The target is a putative acetyltransferase from Dermatophilaceae.

Target sequence: MSQQIVRAHVRDIAKVKPLWKQMVSEYATISGGKWRVLEPHEAWQLRFQEYLAWINDASGLVFIAIDQTPDENGNVEDKAVGYAAIRFVSPDSTFDMGETRGELESLVVLPDYRGRGIASDLLAACRKELMRREISYWTTSTLTDNAATIHLFQKNGFKPFLLRMGQRLEDD

Starting minibinder: ISELLRELTNEEIEQFAADVVENLDIDPSLSIEEAQEEIRRMHESGGILDRMLDFLLGAFEDKAEREAQ

All structures and binding effects described here were computed, and none were measured.

## Variant 1: D19L

With the starting design as the baseline, D19L replaced an aspartate in the binder's helix 2 that rested against target A14. Predicted binding was reduced, and the binder could not be placed reliably on the target. Leucine looks like a natural partner for alanine, so that contact does not explain the result.

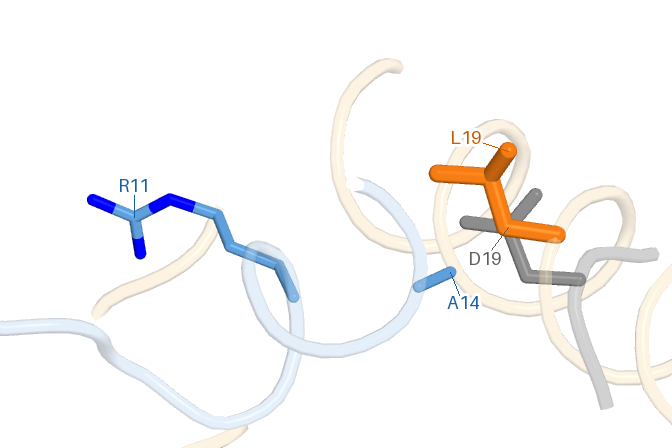
D19L beside target R11 and A14, with the old side chain in gray, the new one in orange and target residues in blue. In every panel, a dashed line is a polar contact in that particular model; the text counts only contacts that most of the models share.

## Variant 2: N23F

One turn further along helix 2, N23F removed an asparagine that hydrogen-bonded to target W44 and lay against both W44 and F48. The variant ranked worse, with no dependable binding arrangement. Despite the aromatic neighbors, a rigid phenyl ring may have been too bulky here.

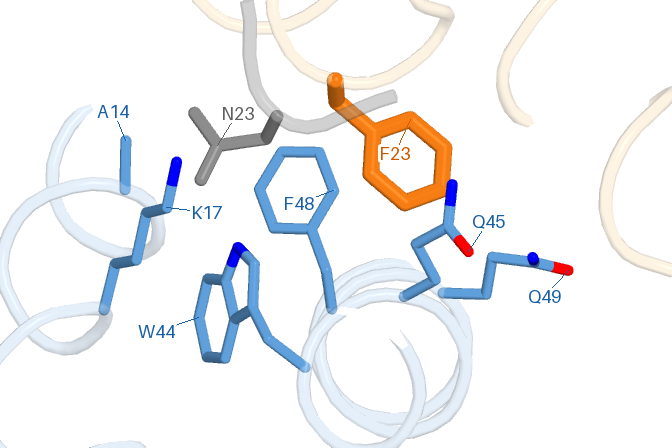
N23F among target A14, K17, W44, Q45, F48 and Q49.

## Variant 3: I48V

I48V shortened a binder loop residue that touched target Q49, A53 and N56. Predicted binding was essentially unchanged, and the substitution was not kept. Valine still reached A53 and N56 but lost Q49, while a hydrogen bond to target Q45 passed from the backbone of binder L24 to D25. Isoleucine's extra carbon apparently contributed little.

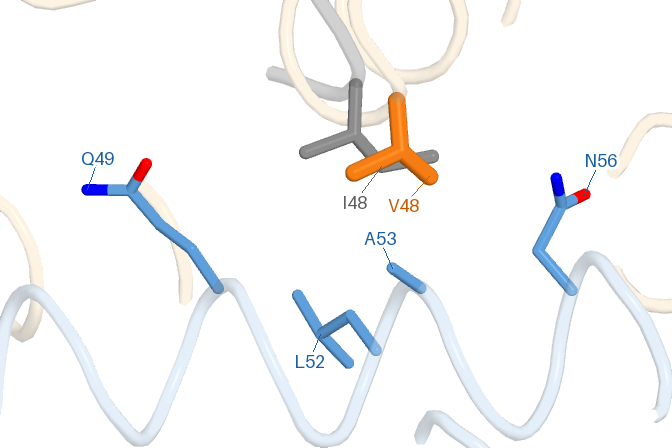
I48V near target Q49, L52, A53 and N56.

## Variant 4: F16V, D19N, V20E

These substitutions all fell in helix 2, where F16 touched target V10 and L52, D19 met target A14, and V20 met target F48. Together they reduced predicted binding and left the binder's position uncertain. Shrinking one hydrophobic side chain and charging another may have weakened this face of the helix.

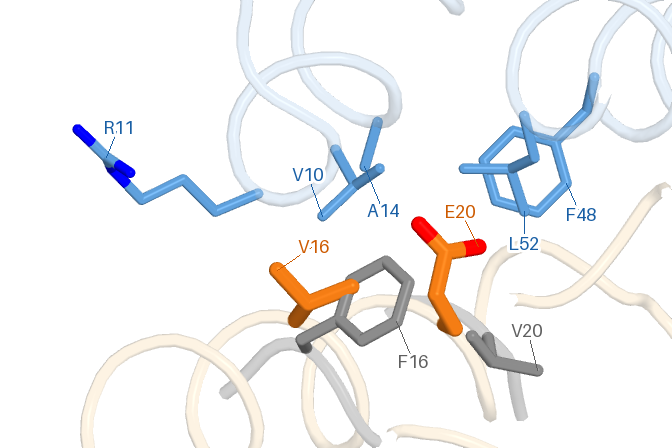
F16V and V20E with target V10, R11, A14, F48 and L52.

## Variant 5: L4Q, F16V, N23L

L4Q changed a helix 1 leucine that lay against target I55 and N56 and hydrogen-bonded through its backbone to H9. In helix 2, F16V removed the ring beside target V10 and L52, and N23L replaced the asparagine at target W44 and F48. The combination ranked worse than the baseline. No trustworthy complex emerged, and this variant alone could not show which substitution was responsible.

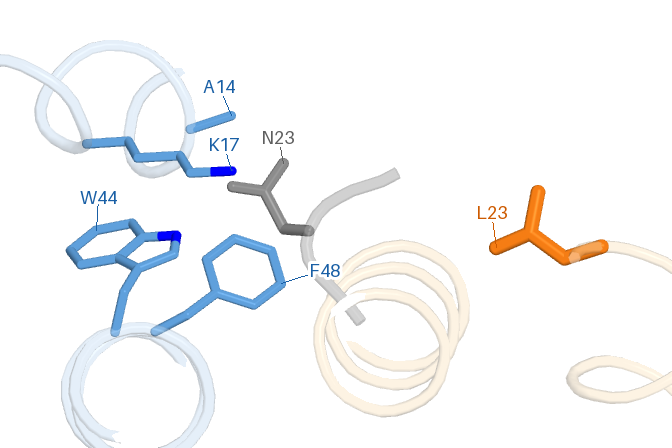
N23L near target A14, K17, W44 and F48, with the variant laid onto the earlier design's pose.

## Variant 6: F16L, D19K, D25T

F16L and D19K altered the helix 2 residues facing target V10, L52 and A14, while D25T changed a loop residue touching target H41. Predicted binding was reduced, and the new contacts could not be established. Leucine may have filled the ring's space poorly, or lysine may have been repelled by nearby target R11.

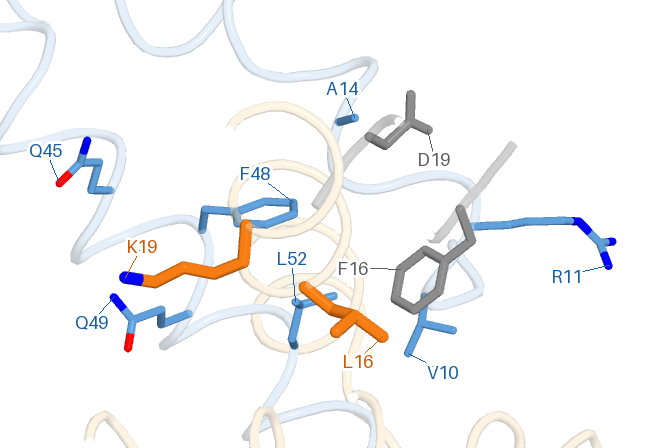
F16L and D19K overlaid on the earlier design's pose, with target residues including V10, R11, A14 and L52.

## Variant 7: I1V, F16W, I48E

I1V trimmed the binder's first residue, which contacted target N56, and F16W enlarged the ring at target V10 and L52. I48E put a charge in the loop beside target Q49, A53 and N56. This variant ranked worse and had no clear placement. Crowding by tryptophan and the cost of partly burying glutamate were both plausible causes.

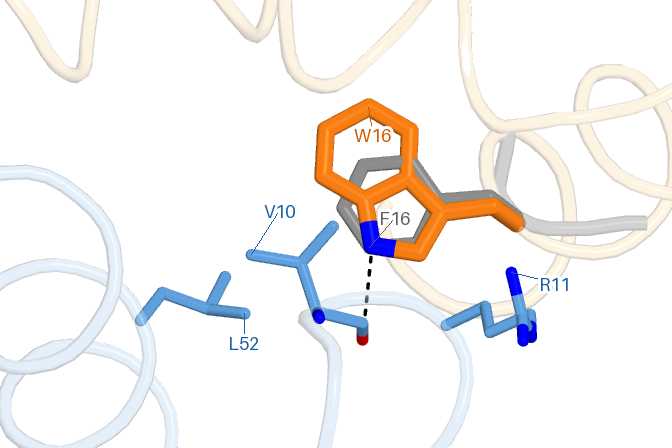
F16W beside target V10, R11 and L52.

## Variant 8: D19I

D19I put isoleucine at the helix 2 position next to target A14. The substitution reduced predicted binding, leaving the interface unresolved. Since leucine had done the same, aspartate may have offered something hydrophobic residues lacked, perhaps favorable hydration or a longer-range attraction to target R11.

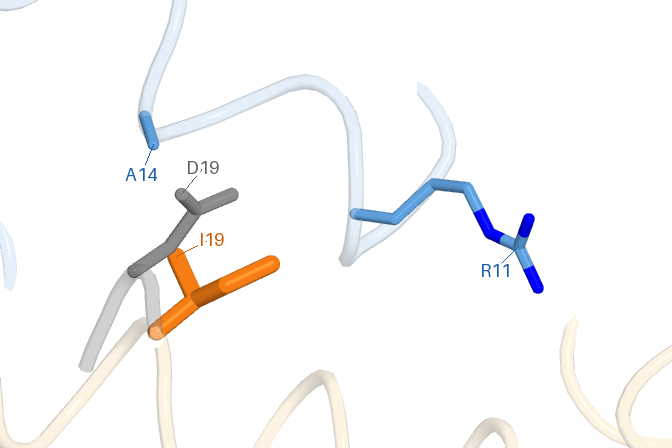
D19I next to target R11 and A14.

## Variant 9: F16W, I48Q, M52W

Tryptophans replaced binder F16, which touched target V10 and L52, and M52 in helix 4, which also touched target L52. I48Q added an amide to the loop facing target Q49, A53 and N56. The design ranked worse, without a convincing bound structure. Two large rings converging on the same leucine may have overfilled the space, though I48Q could also have contributed.

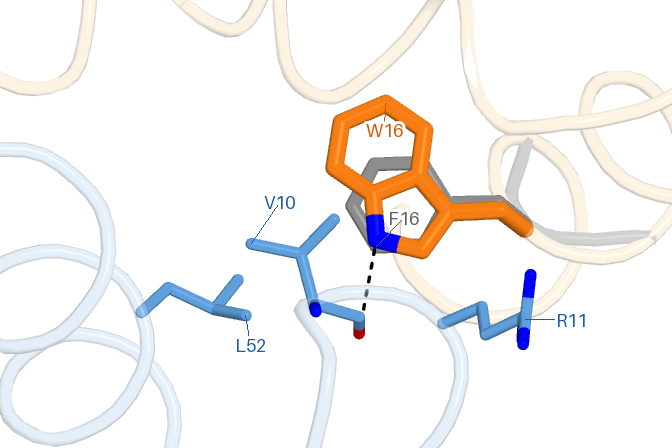
F16W with target V10, R11 and L52.

## Variant 10: F16E

F16E exchanged the helix 2 ring lying on target V10 and L52 for a carboxylate. Predicted binding was reduced, and where the binder sat became unclear. As a lone substitution, it suggested that this patch favored a hydrophobic partner, even with positively charged target R11 nearby.

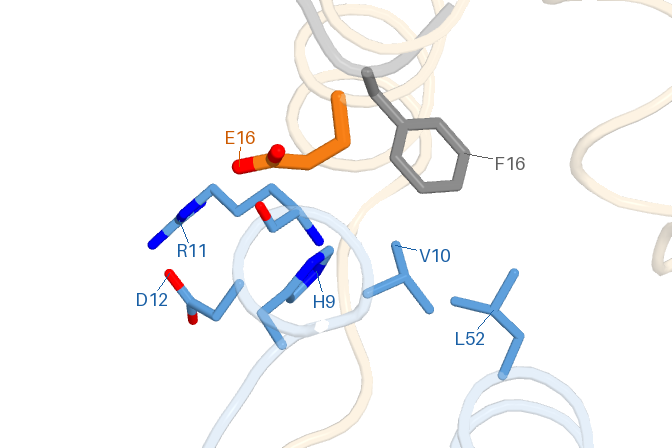
F16E laid onto the earlier design's pose, near target H9, V10, R11, D12 and L52.

## Variant 11: L8V, D19N, D25E

L8V shortened a loop residue against target H9 and R11, D19N neutralized the helix 2 residue at target A14, and D25E lengthened the loop residue at target H41. These conservative substitutions ranked worse together and gave no reliable contacts. Losing the charge at position 19 might have mattered, but its effect was not isolated.

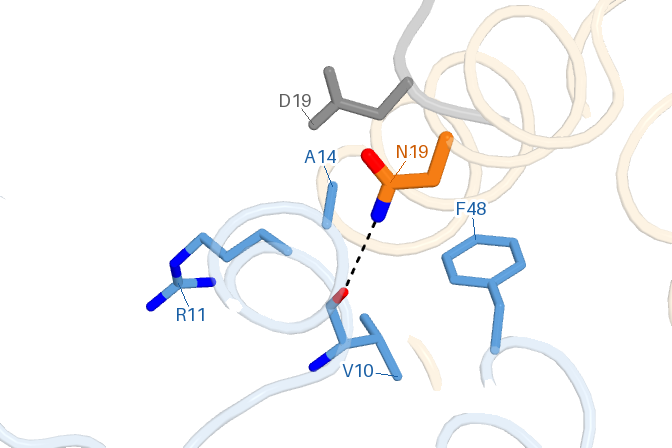
D19N near target V10, R11, A14 and F48.

## Variant 12: N23L

N23L, now on its own, replaced the helix 2 asparagine that hydrogen-bonded to target W44 and touched F48. Predicted binding was greatly improved, and this variant became the baseline.

Leucine gave up that hydrogen bond but nestled among target A14, K17, W44 and F48, with its backbone bonding to Q45. Elsewhere, binder S2, D25 and the G47 backbone gained hydrogen bonds to target N56, Q45 and Q49, respectively. Binder I1 lost its hold on N56, and L24 lost its backbone bond to Q45.

Leucine probably filled this site more fully than asparagine without phenylalanine's bulk. Variant 5 had also carried N23L, so its poor showing pointed to L4Q, F16V or both.

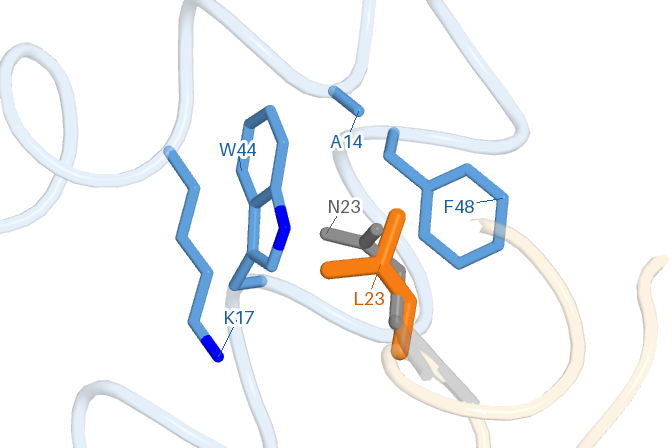
N23L among target A14, K17, W44 and F48.

## Variant 13: E7K, L24S, L49K

On the N23L baseline, E7K reversed the charge of a helix 1 residue hydrogen-bonded to target H9, and L24S removed a helix 2 leucine touching target F48. L49K changed a loop residue that lay along target L46, Q49 and E50, its backbone bonded to Q49. The variant ranked far worse and could not be positioned with any certainty. Losing two hydrophobic contacts and a hydrogen bond acceptor may have outweighed any attraction between lysine and target E50.

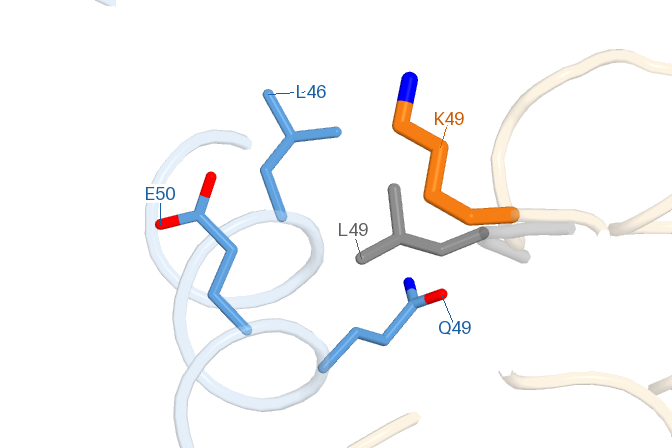
L49K beside target L46, Q49 and E50.

## Variant 14: L8K, F16V, L49F

L8K introduced a charge in the loop at target H9 and R11, and F16V shrank the helix 2 contact with target V10 and L52. L49F enlarged the loop residue along target L46, Q49 and E50. Predicted binding was sharply reduced, with no credible interface to inspect. Repulsion from R11, loss of the F16 ring or crowding at binder position 49 could each have played a part.

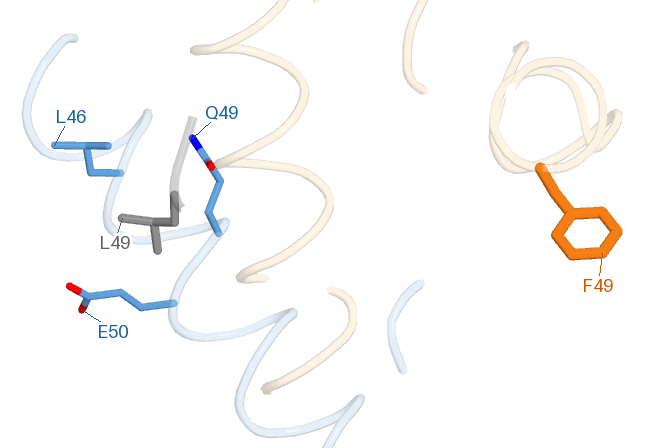
L49F superimposed on the earlier design's pose, with target L46, Q49 and E50.

## Variant 15: L4H, I13L, L23S

L4H replaced the helix 1 leucine touching target V10, I55 and N56. In helix 2, I13L changed a residue with no consistent target contact, and L23S removed the leucine among target A14, K17, W44 and F48. This design ranked better, and all three substitutions entered the baseline.

Histidine kept leucine's neighbors, added target H9 and hydrogen-bonded to the backbone of target I55. Serine lost A14, K17 and the backbone bond to Q45, but still touched F48 and restored the hydrogen bond to W44. Binder L24 gained contact with target Q49, while L13 made no lasting contact. The new polar interactions may have offset the lost packing, but no single substitution could be credited.

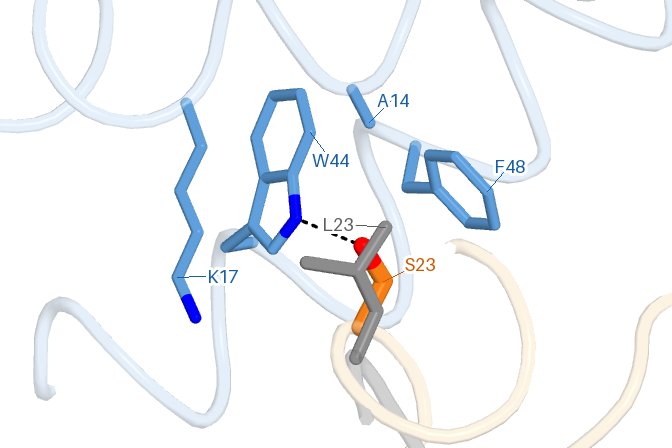
L23S with target A14, K17, W44 and F48.

## Variant 16: D25R, G47S, F55Q

D25R reversed the loop charge beside target H41, and G47S replaced a loop glycine whose backbone bonded to target Q49. F55Q removed a helix 4 ring resting on target V10 and N56. Predicted binding was greatly reduced, and the bound arrangement was left in doubt. Arginine may have fitted poorly, serine may have strained the loop, or glutamine may have weakened hydrophobic packing.

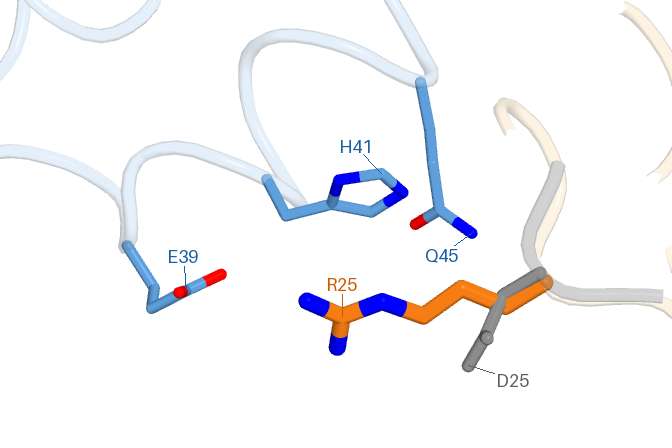
D25R near target E39, H41 and Q45.

## What the predictions favor

The best design was variant 15, which ranked far better than the start and differed from it by L4H, I13L and N23S. Its interface was predicted with confidence.

Final sequence: ISEHLRELTNEELEQFAADVVESLDIDPSLSIEEAQEEIRRMHESGGILDRMLDFLLGAFEDKAEREAQ

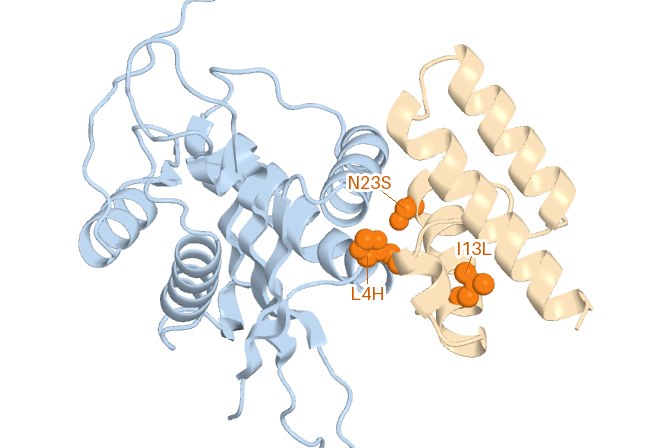
The final complex, with the target in pale blue, the binder in pale orange and side chains that differ from the start as orange spheres.

The predictions favor a binder that covers target V10, F48 and L52 with hydrophobic side chains, here F16, V20, M52 and F55. Polar contacts surround them: binder S2 bonds to target N56, E7 to H9, and the backbones of G47 and L49 to Q49, while binder E12 and R51 form salt bridges with target R11 and D57.

Binder position 23, facing target W44 and F48, favors a modestly sized side chain. Leucine gave the only improvement traced to one substitution, serine served within an improved combination, and phenylalanine ranked worse. Position 4 accommodates a histidine that both packs and hydrogen-bonds, and position 48 accepts isoleucine or valine.

The predictions also favor keeping binder F16 and D19, since every variant that changed either ranked worse, though usually alongside other substitutions. The clearest things to avoid are glutamate at 16, branched hydrophobic residues at 19 and phenylalanine at 23. Added positive charges at the interface also deserve caution, although they were tried only in combinations.